# Reading a nanobody interface, replacement by replacement

A tyrosine followed by a proline marks one loop of our target, a heavy-metal-associated domain-containing protein from Flavobacteriaceae. The binder is a nanobody, numbered sequentially along its chain, as is the target.

Target: MELISENVIPGNHGKIFATNAENKEQLEHIKKLVLEVPGIQHVEIKHETYPREFIVYTTTLVSIIEIEKAVNRTGLNAIPKTTFVL

Starting nanobody: QVQLVETGGGLVQAGGSLRLSCAASGRLSSLKAVAWFRQAPGTEREFVALIIGENFIFYADSVKGRFVISRDNDKNMAYLQMNSLKSEDTAIYYCGALRTLYVSDMRNPSNYDYWGQGTQVTVSS

In silico complex, binder last:
């Protein structure tokens, strides 16, 4: 049994990220690029929170750094929230 | 336990500048987010600015481009630089802090763990 690092998301899990995106177009751009990361099944945008959030759902183990890099390609940033993601 | 104390308030002419400071008695670096709120008479405490970590900074639309939030963890200080002040900026300003990011809306003052006692800012025309 391996310990699960806070630097990765296990397969079949969700993880919440906060972002400095301000509008729907920026959030949709983030979603598009994050979906290109291997192992990402689905990205859910949350508009009601502040900061804005998105949730990443995985099929395989995914590095959090790869998600952050994908967001950075939009010129924006994301930070993982340290909550449980079950 | 963290205690927060705001300083730097006062009377200033419209168009002027003022810098608020928030001193922490504990380790500011242990706090996930720091924010400034303000409250004018007869209103609820309203969000002004938020800093998460070092580089996630957010402003209310009414102050964007005029106010700058920052923090200095080595000095246990957070700051709000207020430029181009308007009469509608008159309020008591509070610094607040969060130990956790497990909140749904960081503009909601009821979600904050720590508060200072506030400092008055009065902008005269």
């Amino acid at each position: 049994m391996e310990l699960i690092s806070e630097n990765v998301i296990p397969g079949n899990h969700g993880k919440i990220f906060a972002t400095n995106a301000e509008n729907k177009e920026q959030l949709e751009h983030i979603k598009k690029l994050v979906l290109e990361v291997p192992g990402i099944q689905h990205v859910e945008i949350k508009h009601e929170t502040y900061p804005r959030e998105f949730i990443v759902y995985t099929t395989t183990l995914v590095s959090i750094i790869e998600i952050e890099k994908a967001v950075n390609r939009t010129g924006l940033n994301a930070i993982p929230k340290t909550t449980f993601v079950l | 336990q963290v205690q927060l104390v705001e300083t730097g308030g006062g009377l200033v002419q419209a168009g002027g500048s003022l810098r608020l400071s928030c001193a922490a008695s504990g380790r500011l670096s242990s706090l996930k987010a720091v924010a400034w709120f303000r409250q004018a008479p007869g209103t609820e405490r309203e969000f002004v600015a938020l800093i998460i970590g070092e580089n996630f900074i957010f402003y209310a639309d009414s102050v964007k481009g005029r106010f700058v939030i920052s923090r200095d963890n080595d000095k246990n200080m957070a700051y709000l630089q207020m430029n181009s002040l308007k009469s509608e900026d008159t309020a008591i300003y509070y610094c607040g802090a969060l130990r956790t990011l497990y909140v749904s809306d960081m503009r909601n003052p009821s979600n904050y763990d720590y508060w200072g006692q506030g400092t008055q800012v009065t902008v005269s025309s």

The nanobody's CDR2 and CDR3 loops meet the target's Tyr50 and Pro51, along with the stretches from Ala18 to Asn20 and Asn77 to Thr82. Every structure and effect below is a model's prediction, unverified by experiment. Each candidate is made from, and compared with, the working design, the best so far. Replacements are always in the nanobody.

## Candidate 1

In CDR3, Tyr102 rests against the target's Thr82, while Lys32 in CDR1 has no steady contact. What happens to binding with K32Q and Y102E?

Prediction: Binding probably improves, and both replacements are kept. Glu102 hydrogen-bonds to the target's Thr83, and Gln32 stays out of contact. A carboxylate plausibly suits this threonine-rich loop better than a ring, though neither change is tested alone.

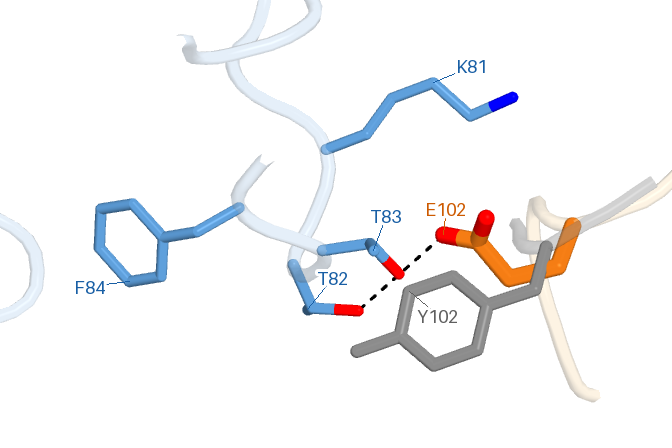
Y102E beside the target's Lys81, Thr82 and Thr83, with the old side chain gray, the new one orange and target residues blue. Dashes in these pictures mark polar contacts in a single prediction; the description keeps to bonds found in a majority of the models.

## Candidate 2

Phe58 in CDR2 lies against the target's Asn20, Tyr50 and Pro51, and Asp105 in CDR3 grazes that tyrosine. Would F58W with D105I mature affinity?

Prediction: No, expected affinity erodes sharply. The model cannot place this candidate reliably, so its contacts are unknown. Tryptophan may be too bulky, or the lost negative charge may matter.

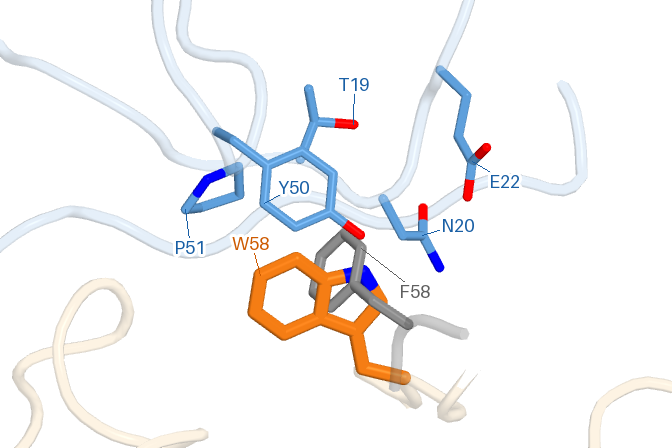
F58W near the target's Asn20, Tyr50 and Pro51.

## Candidate 3

Phe56 in CDR2 covers the target's Ala18 to Asn20 and Asn77 to Ile79. Phe58 and Asp105 sit by the target's Tyr50 as before. Would F56G, F58R and D105R make a stronger or weaker binder?

Prediction: Much weaker, it seems. Again no dependable pose emerges. Removing two aromatic rings while adding positive charge probably costs much of the packing.

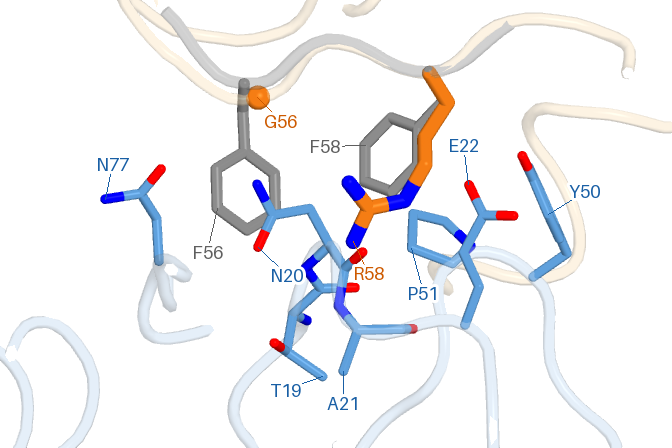
F56G and F58R, laid onto the earlier design's pose, near the target's Asn20, Tyr50, Pro51 and Asn77.

## Candidate 4

Phe56 still spans that patch of the target, while its neighbor Ile57 makes no lasting contact. How does binding respond to F56M and I57V?

Prediction: It probably improves, and both join the working design. Met56 touches the same residues as the ring did, Val57 brushes the target's Asn20, and the nanobody's Ile52 now reaches the target's Ile79. A flexible hydrophobic chain may fit these strands more closely, although valine could contribute.

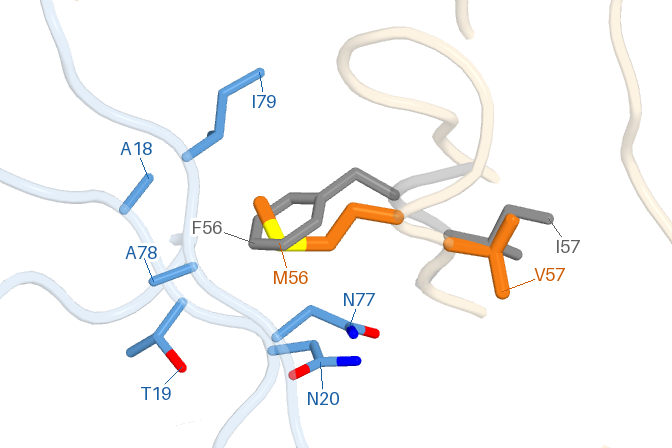
F56M and I57V by the target's Ala18 to Asn20 and Asn77 to Ile79.

## Candidate 5

Phe58 contacts the target's Thr19, Asn20, Tyr50 and Pro51. Glu102 leans on the target's Lys81 and hydrogen-bonds to Thr82 and Thr83, while Ser104 bonds backbone to backbone with the target's Tyr50. Would F58N, E102N and S104G count as affinity maturation?

Prediction: No, modelled affinity falls steeply. Asn58 retains only the target's Asn20, Asn102 only Thr82, and Gly104 loses the backbone bond. Asp105 gains contacts with the target's Thr49 and Tyr50, apparently too little to offset these losses.

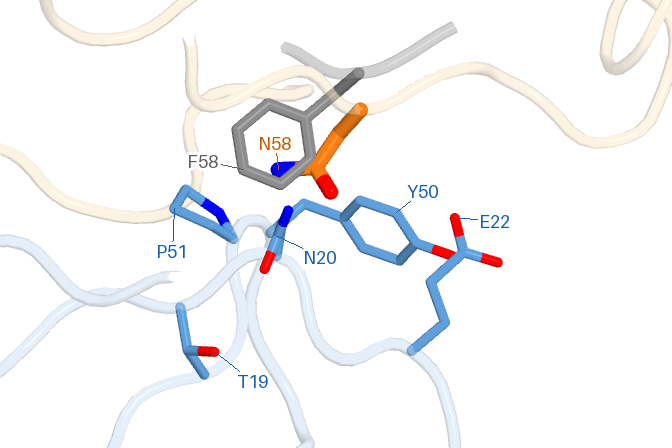
F58N near the target's Thr19, Asn20, Tyr50 and Pro51.

## Candidate 6

Met56 lies across the target's strands at Ala18 and Ile79, and Tyr59 skims the target's Tyr50. Met106 bonds through its backbone to that tyrosine and rests on Pro51. Is the M56W, Y59L, M106V variant stronger or weaker?

Prediction: Far weaker, it appears. Trp56 and Val106 preserve their predecessors' contacts, valine adding packing on the target's Tyr50, while Leu59 loses touch. Elsewhere, the nanobody's Phe47, Ile52 and Phe58 lose the target's Tyr50, Ile79 and Thr19, respectively. Added bulk or branching may push the neighbors out of place.

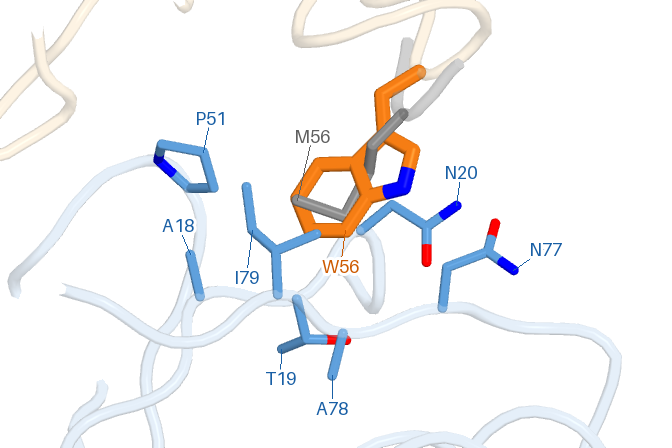
M56W among the target's Ala18 to Asn20 and Asn77 to Ile79.

## Candidate 7

Leu101 in CDR3 rests on the target's Lys81, with a backbone hydrogen bond, and Asp105 is at the edge of the target's Tyr50. What do L101D and D105M do to binding?

Prediction: Binding probably deteriorates greatly. Yet Asp101 keeps the old contacts and adds hydrogen bonds to the target's Thr82, and Met105 settles against the target's Thr49 and Tyr50. Glu102 loses its own bond to Thr82, so the adjacent acids may compete, but the contacts hardly explain so large a drop.

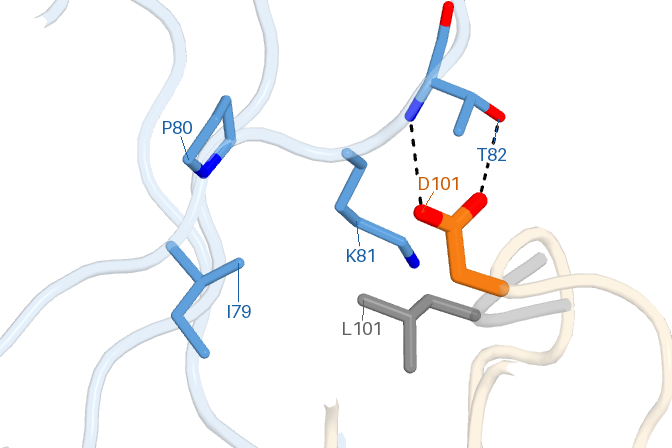
L101D beside the target's Ile79 to Thr82.

## Candidate 8

Phe58 spans the target's Thr19, Asn20, Tyr50 and Pro51, with Tyr59 at the fringe of Tyr50 and Leu101 against the target's Lys81. Would F58T, Y59I and L101K mature affinity?

Prediction: No, computed affinity stays flat, and the working design stands. Ile59 and Lys101 have no steady partners, and several neighboring contacts lapse. However, Thr58 hydrogen-bonds to the target's Tyr50, the nanobody's Leu50 meets the same residue, and Val57 gains a backbone bond to the target's Asn20. These gains may balance the losses.

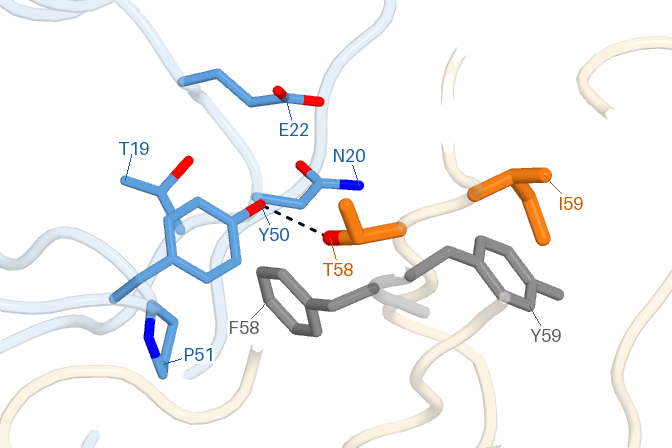
F58T and Y59I near the target's Asn20, Tyr50 and Pro51.

## Candidate 9

Phe58 and Tyr59 sit by the target's Tyr50 as before, and Glu102 bonds to the target's Thr82 and Thr83. Would F58G, Y59Q and E102F give a stronger or weaker binder?

Prediction: Weaker, it seems. Gly58 and Gln59 only skim the target's Tyr50, while Phe102 lies against the target's Lys81 and Thr83 without hydrogen bonds. Lost packing and lost polar bonds are both plausible causes.

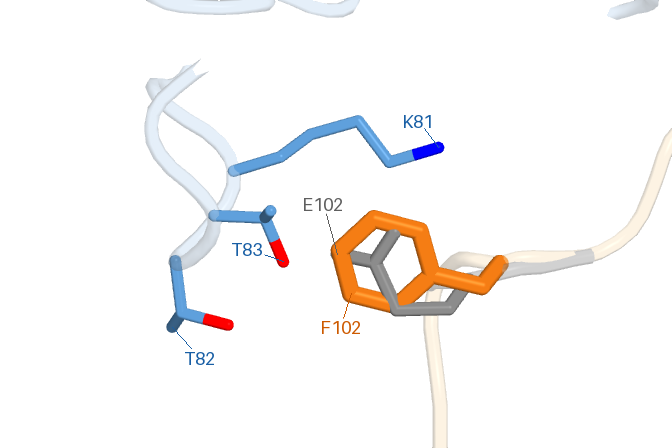
E102F beside the target's Lys81, Thr82 and Thr83.

## Candidate 10

Leu101 and Glu102 together hold the target's loop from Lys81 to Thr83. What happens to binding with L101Q and E102Q?

Prediction: It probably deteriorates. Gln101 preserves leucine's contacts, but Gln102 loses the hydrogen bonds and merely brushes the target's Lys81 and Thr83. Glutamine is nearly glutamate's shape, which suggests that charge matters here, though Gln101 may share the cost.

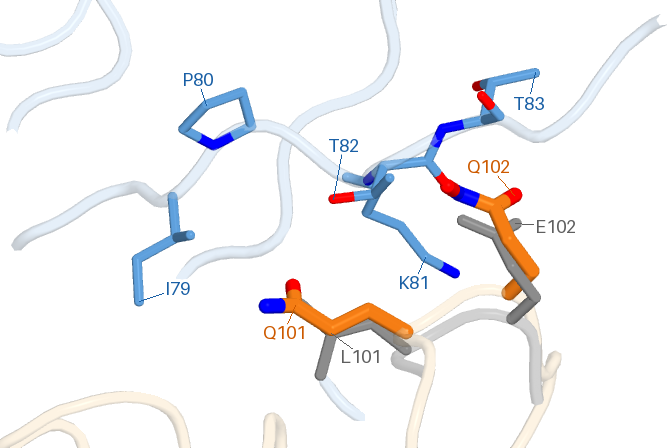
L101Q and E102Q along the target's Ile79 to Thr83.

## Candidate 11

Phe58 touches the target's Thr19, Asn20, Tyr50 and Pro51. Thr100 has no regular partner, and Asp105 grazes the target's Tyr50. Would F58M, T100S and D105E be affinity-maturing?

Prediction: Yes, expected affinity rises, and all three carry forward. Met58 trades the target's Thr19 for Glu22 and keeps the other contacts, while Ser100 and Glu105 behave like their predecessors. Methionine's flexible reach is a plausible explanation, but it is not isolated.

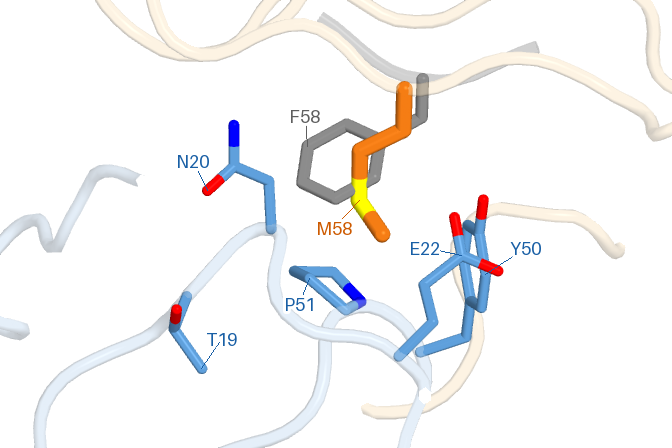
F58M near the target's Asn20, Glu22, Tyr50 and Pro51.

## Candidate 12

Val57 now has a backbone bond to the target's Asn20, Met58 reaches from the target's Glu22 to Pro51, and Ser104 bonds to the backbone of the target's Tyr50. Is the V57L, M58F, S104P variant stronger or weaker?

Prediction: Weaker, apparently. Leu57 loses its bond, and Phe58 swaps the target's Glu22 back for Thr19. Pro104 keeps the backbone link, presumably through its carbonyl. This fits a preference for methionine at 58 without proving one.

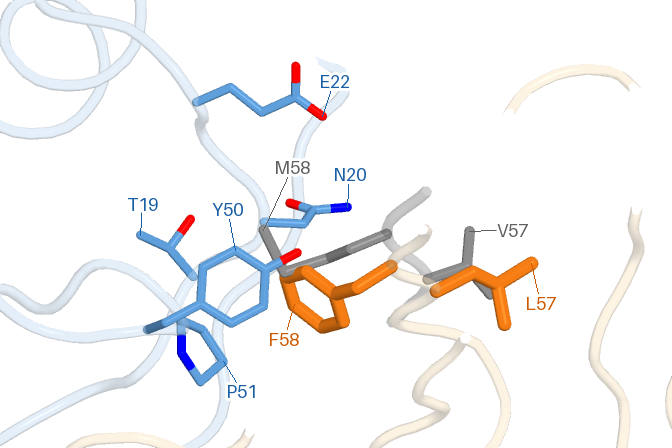
M58F and V57L near the target's Thr19, Asn20, Glu22 and Tyr50.

## Candidate 13

Ser104 and Met106 both pair with the backbone of the target's Tyr50, and Met106 also rests on the target's Pro51. How does binding change with S104V and M106V?

Prediction: It probably declines. Both backbone bonds survive, and the valines add packing on the target's Thr49 and Tyr50. However, the nanobody's Phe47 loses the target's Tyr50, and its Ile52 loses Pro51. Branching close to the backbone may shift the loop away from these partners.

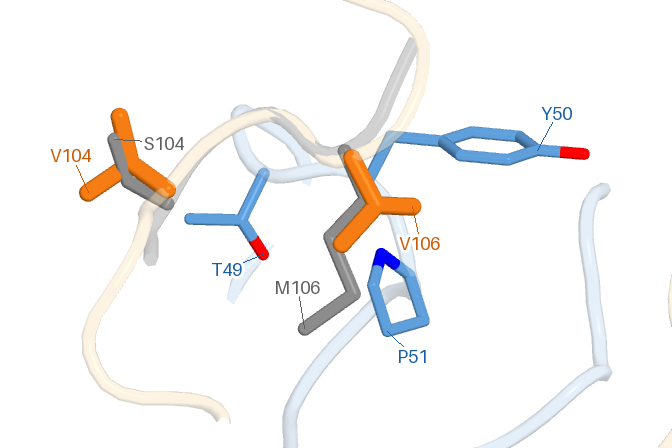
M106V and S104V by the target's Thr49, Tyr50 and Pro51.

## Candidate 14

Tyr59 lightly touches the target's Glu22 and Tyr50, and Ser104 makes its backbone bond to that tyrosine. Would Y59F and S104D mature affinity?

Prediction: No, modelled affinity stays flat, so neither is adopted. Phe59 remains peripheral. Asp104 keeps the bond and meets the target's Thr49, but approaches the target's Glu53, where repulsion may cancel any gain.

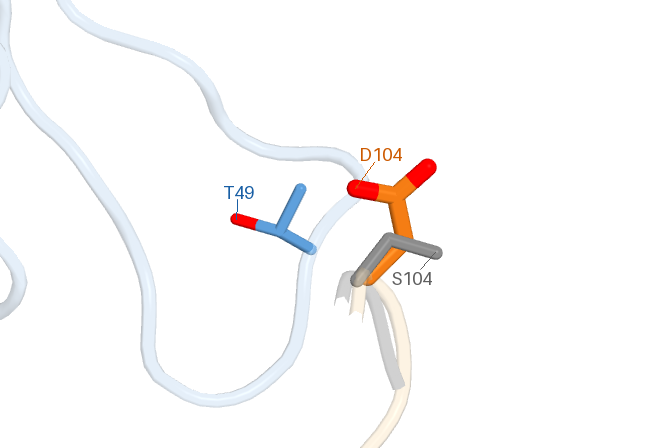
S104D beside the target's Thr49.

## Candidate 15

Met58 contacts the target's Asn20, Glu22, Tyr50 and Pro51, while Met106 meets the latter two. Would M58N with M106V bind more strongly or more weakly?

Prediction: Far more weakly, it seems. Asn58 retains only the target's Tyr50. Val106 keeps its backbone bond, and CDR3 gains contacts with the target's Thr49, but Phe47 again loses the target's Tyr50 and Met56 slips off the target's Asn77 and Ala78. The disturbance appears to spread beyond the replaced residues.

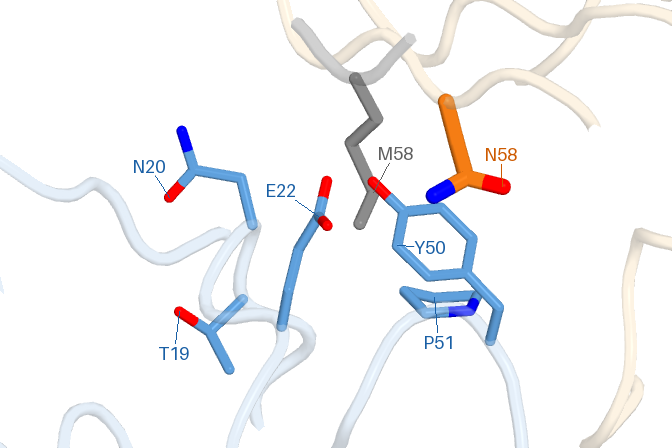
M58N near the target's Asn20, Glu22, Tyr50 and Pro51.

## Candidate 16

The same two methionines both lie against the target's Pro51. What happens to binding with M58V and M106R?

Prediction: Binding probably deteriorates severely. No trustworthy pose is found. Valine may lack the reach, or arginine's charge may be unwelcome beside the proline and the target's neighboring Arg52.

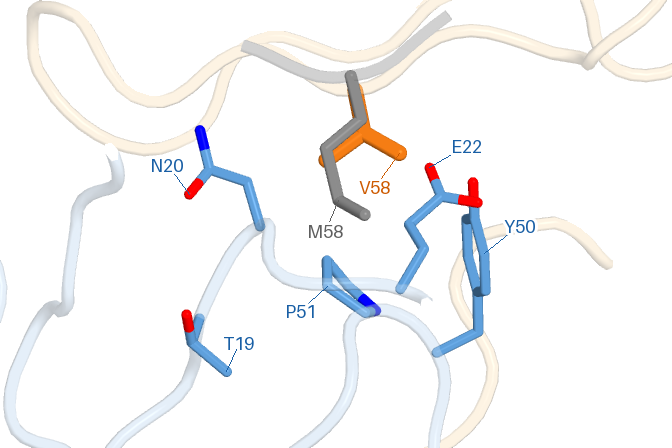
M58V near the target's Asn20, Glu22, Tyr50 and Pro51.

## Candidate 17

The nanobody's Ile52 touches the target's Pro51 and Ile79, and Val57 bonds through its backbone to the target's Asn20. Would I52V and V57M mature affinity?

Prediction: No, expected affinity holds steady, and the working design is unchanged. Met57 keeps the bond. Val52 retains only the target's Ile79, but the nanobody's Leu50 now meets the target's Pro51, perhaps compensating.

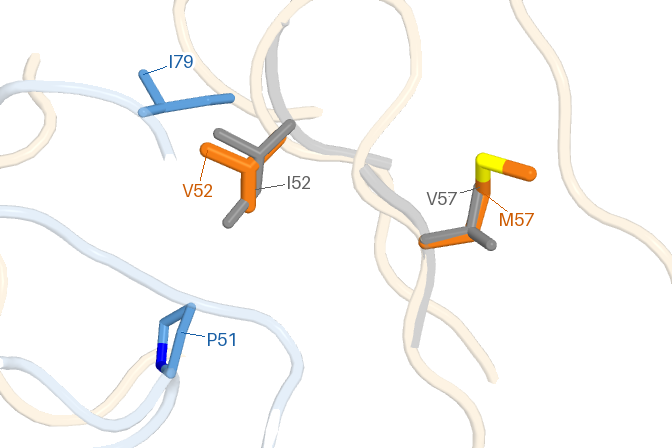
I52V and V57M near the target's Pro51 and Ile79.

## Candidate 18

The nanobody's Leu50 grazes the target's Tyr50 and Pro51, while Val57 holds the target's Asn20. Would L50P and V57P make a stronger or weaker binder?

Prediction: Neither; it seems equivalent and is not kept. Pro50 stays marginal, and Pro57 loses the backbone bond. Met58 leaves the target's Pro51, while Met106 gains packing on the target's Tyr50. The bond at 57 therefore looks dispensable.

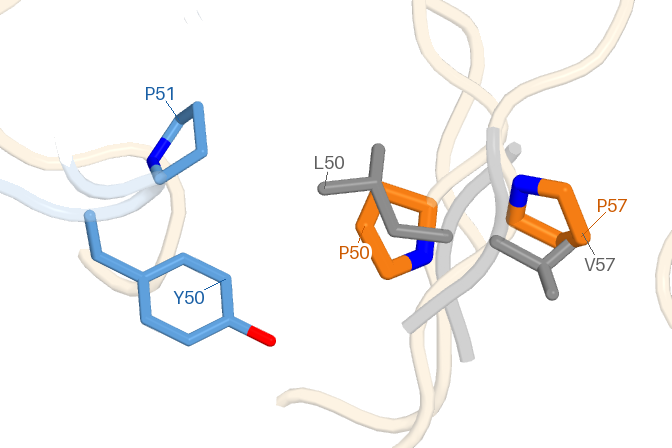
L50P and V57P near the target's Tyr50 and Pro51.

## What the target wants

The best design is candidate 11, carrying K32Q, F56M, I57V, F58M, T100S, Y102E and D105E. It is predicted to bind far better than the start, with moderate confidence in its interface.

Final nanobody: QVQLVETGGGLVQAGGSLRLSCAASGRLSSLQAVAWFRQAPGTEREFVALIIGENMVMYADSVKGRFVISRDNDKNMAYLQMNSLKSEDTAIYYCGALRSLEVSEMRNPSNYDYWGQGTQVTVSS

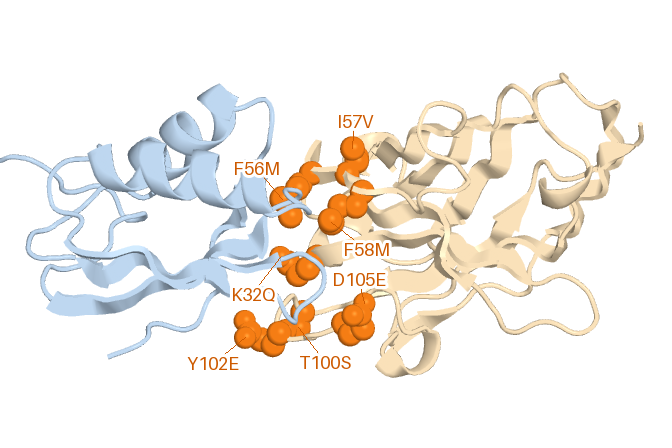
The final complex, with the target pale blue, the nanobody pale orange and side chains that differ from the start as orange spheres.

The predictions favor surrounding the target's Tyr50 and Pro51. The nanobody's Ser104 and Met106 supply backbone bonds, while its Phe47, Ile52, Met58 and Arg107 supply packing. Nearby, framework Lys64 forms a salt bridge with the target's Glu22.

They favor long, flexible, hydrophobic side chains at nanobody positions 56, 58 and 106, with Met56 spanning the target's strands. Phenylalanine is workable at 56 and 58, and a hydrogen-bonding threonine at 58 holds level in one combination. For the target's Lys81 to Thr83, they favor leucine at 101 and glutamate at 102. An acid at 105 also looks worth keeping despite its slight contact, since every candidate without one fares much worse.

The modelled results argue against tryptophan or glycine at 56 or 58, asparagine, valine or arginine at 58, valine or arginine at 106, and aspartate at 101. Nanobody positions 50, 57 and 59 look more forgiving. Because the replacements always come in groups, these preferences are inferences from combinations.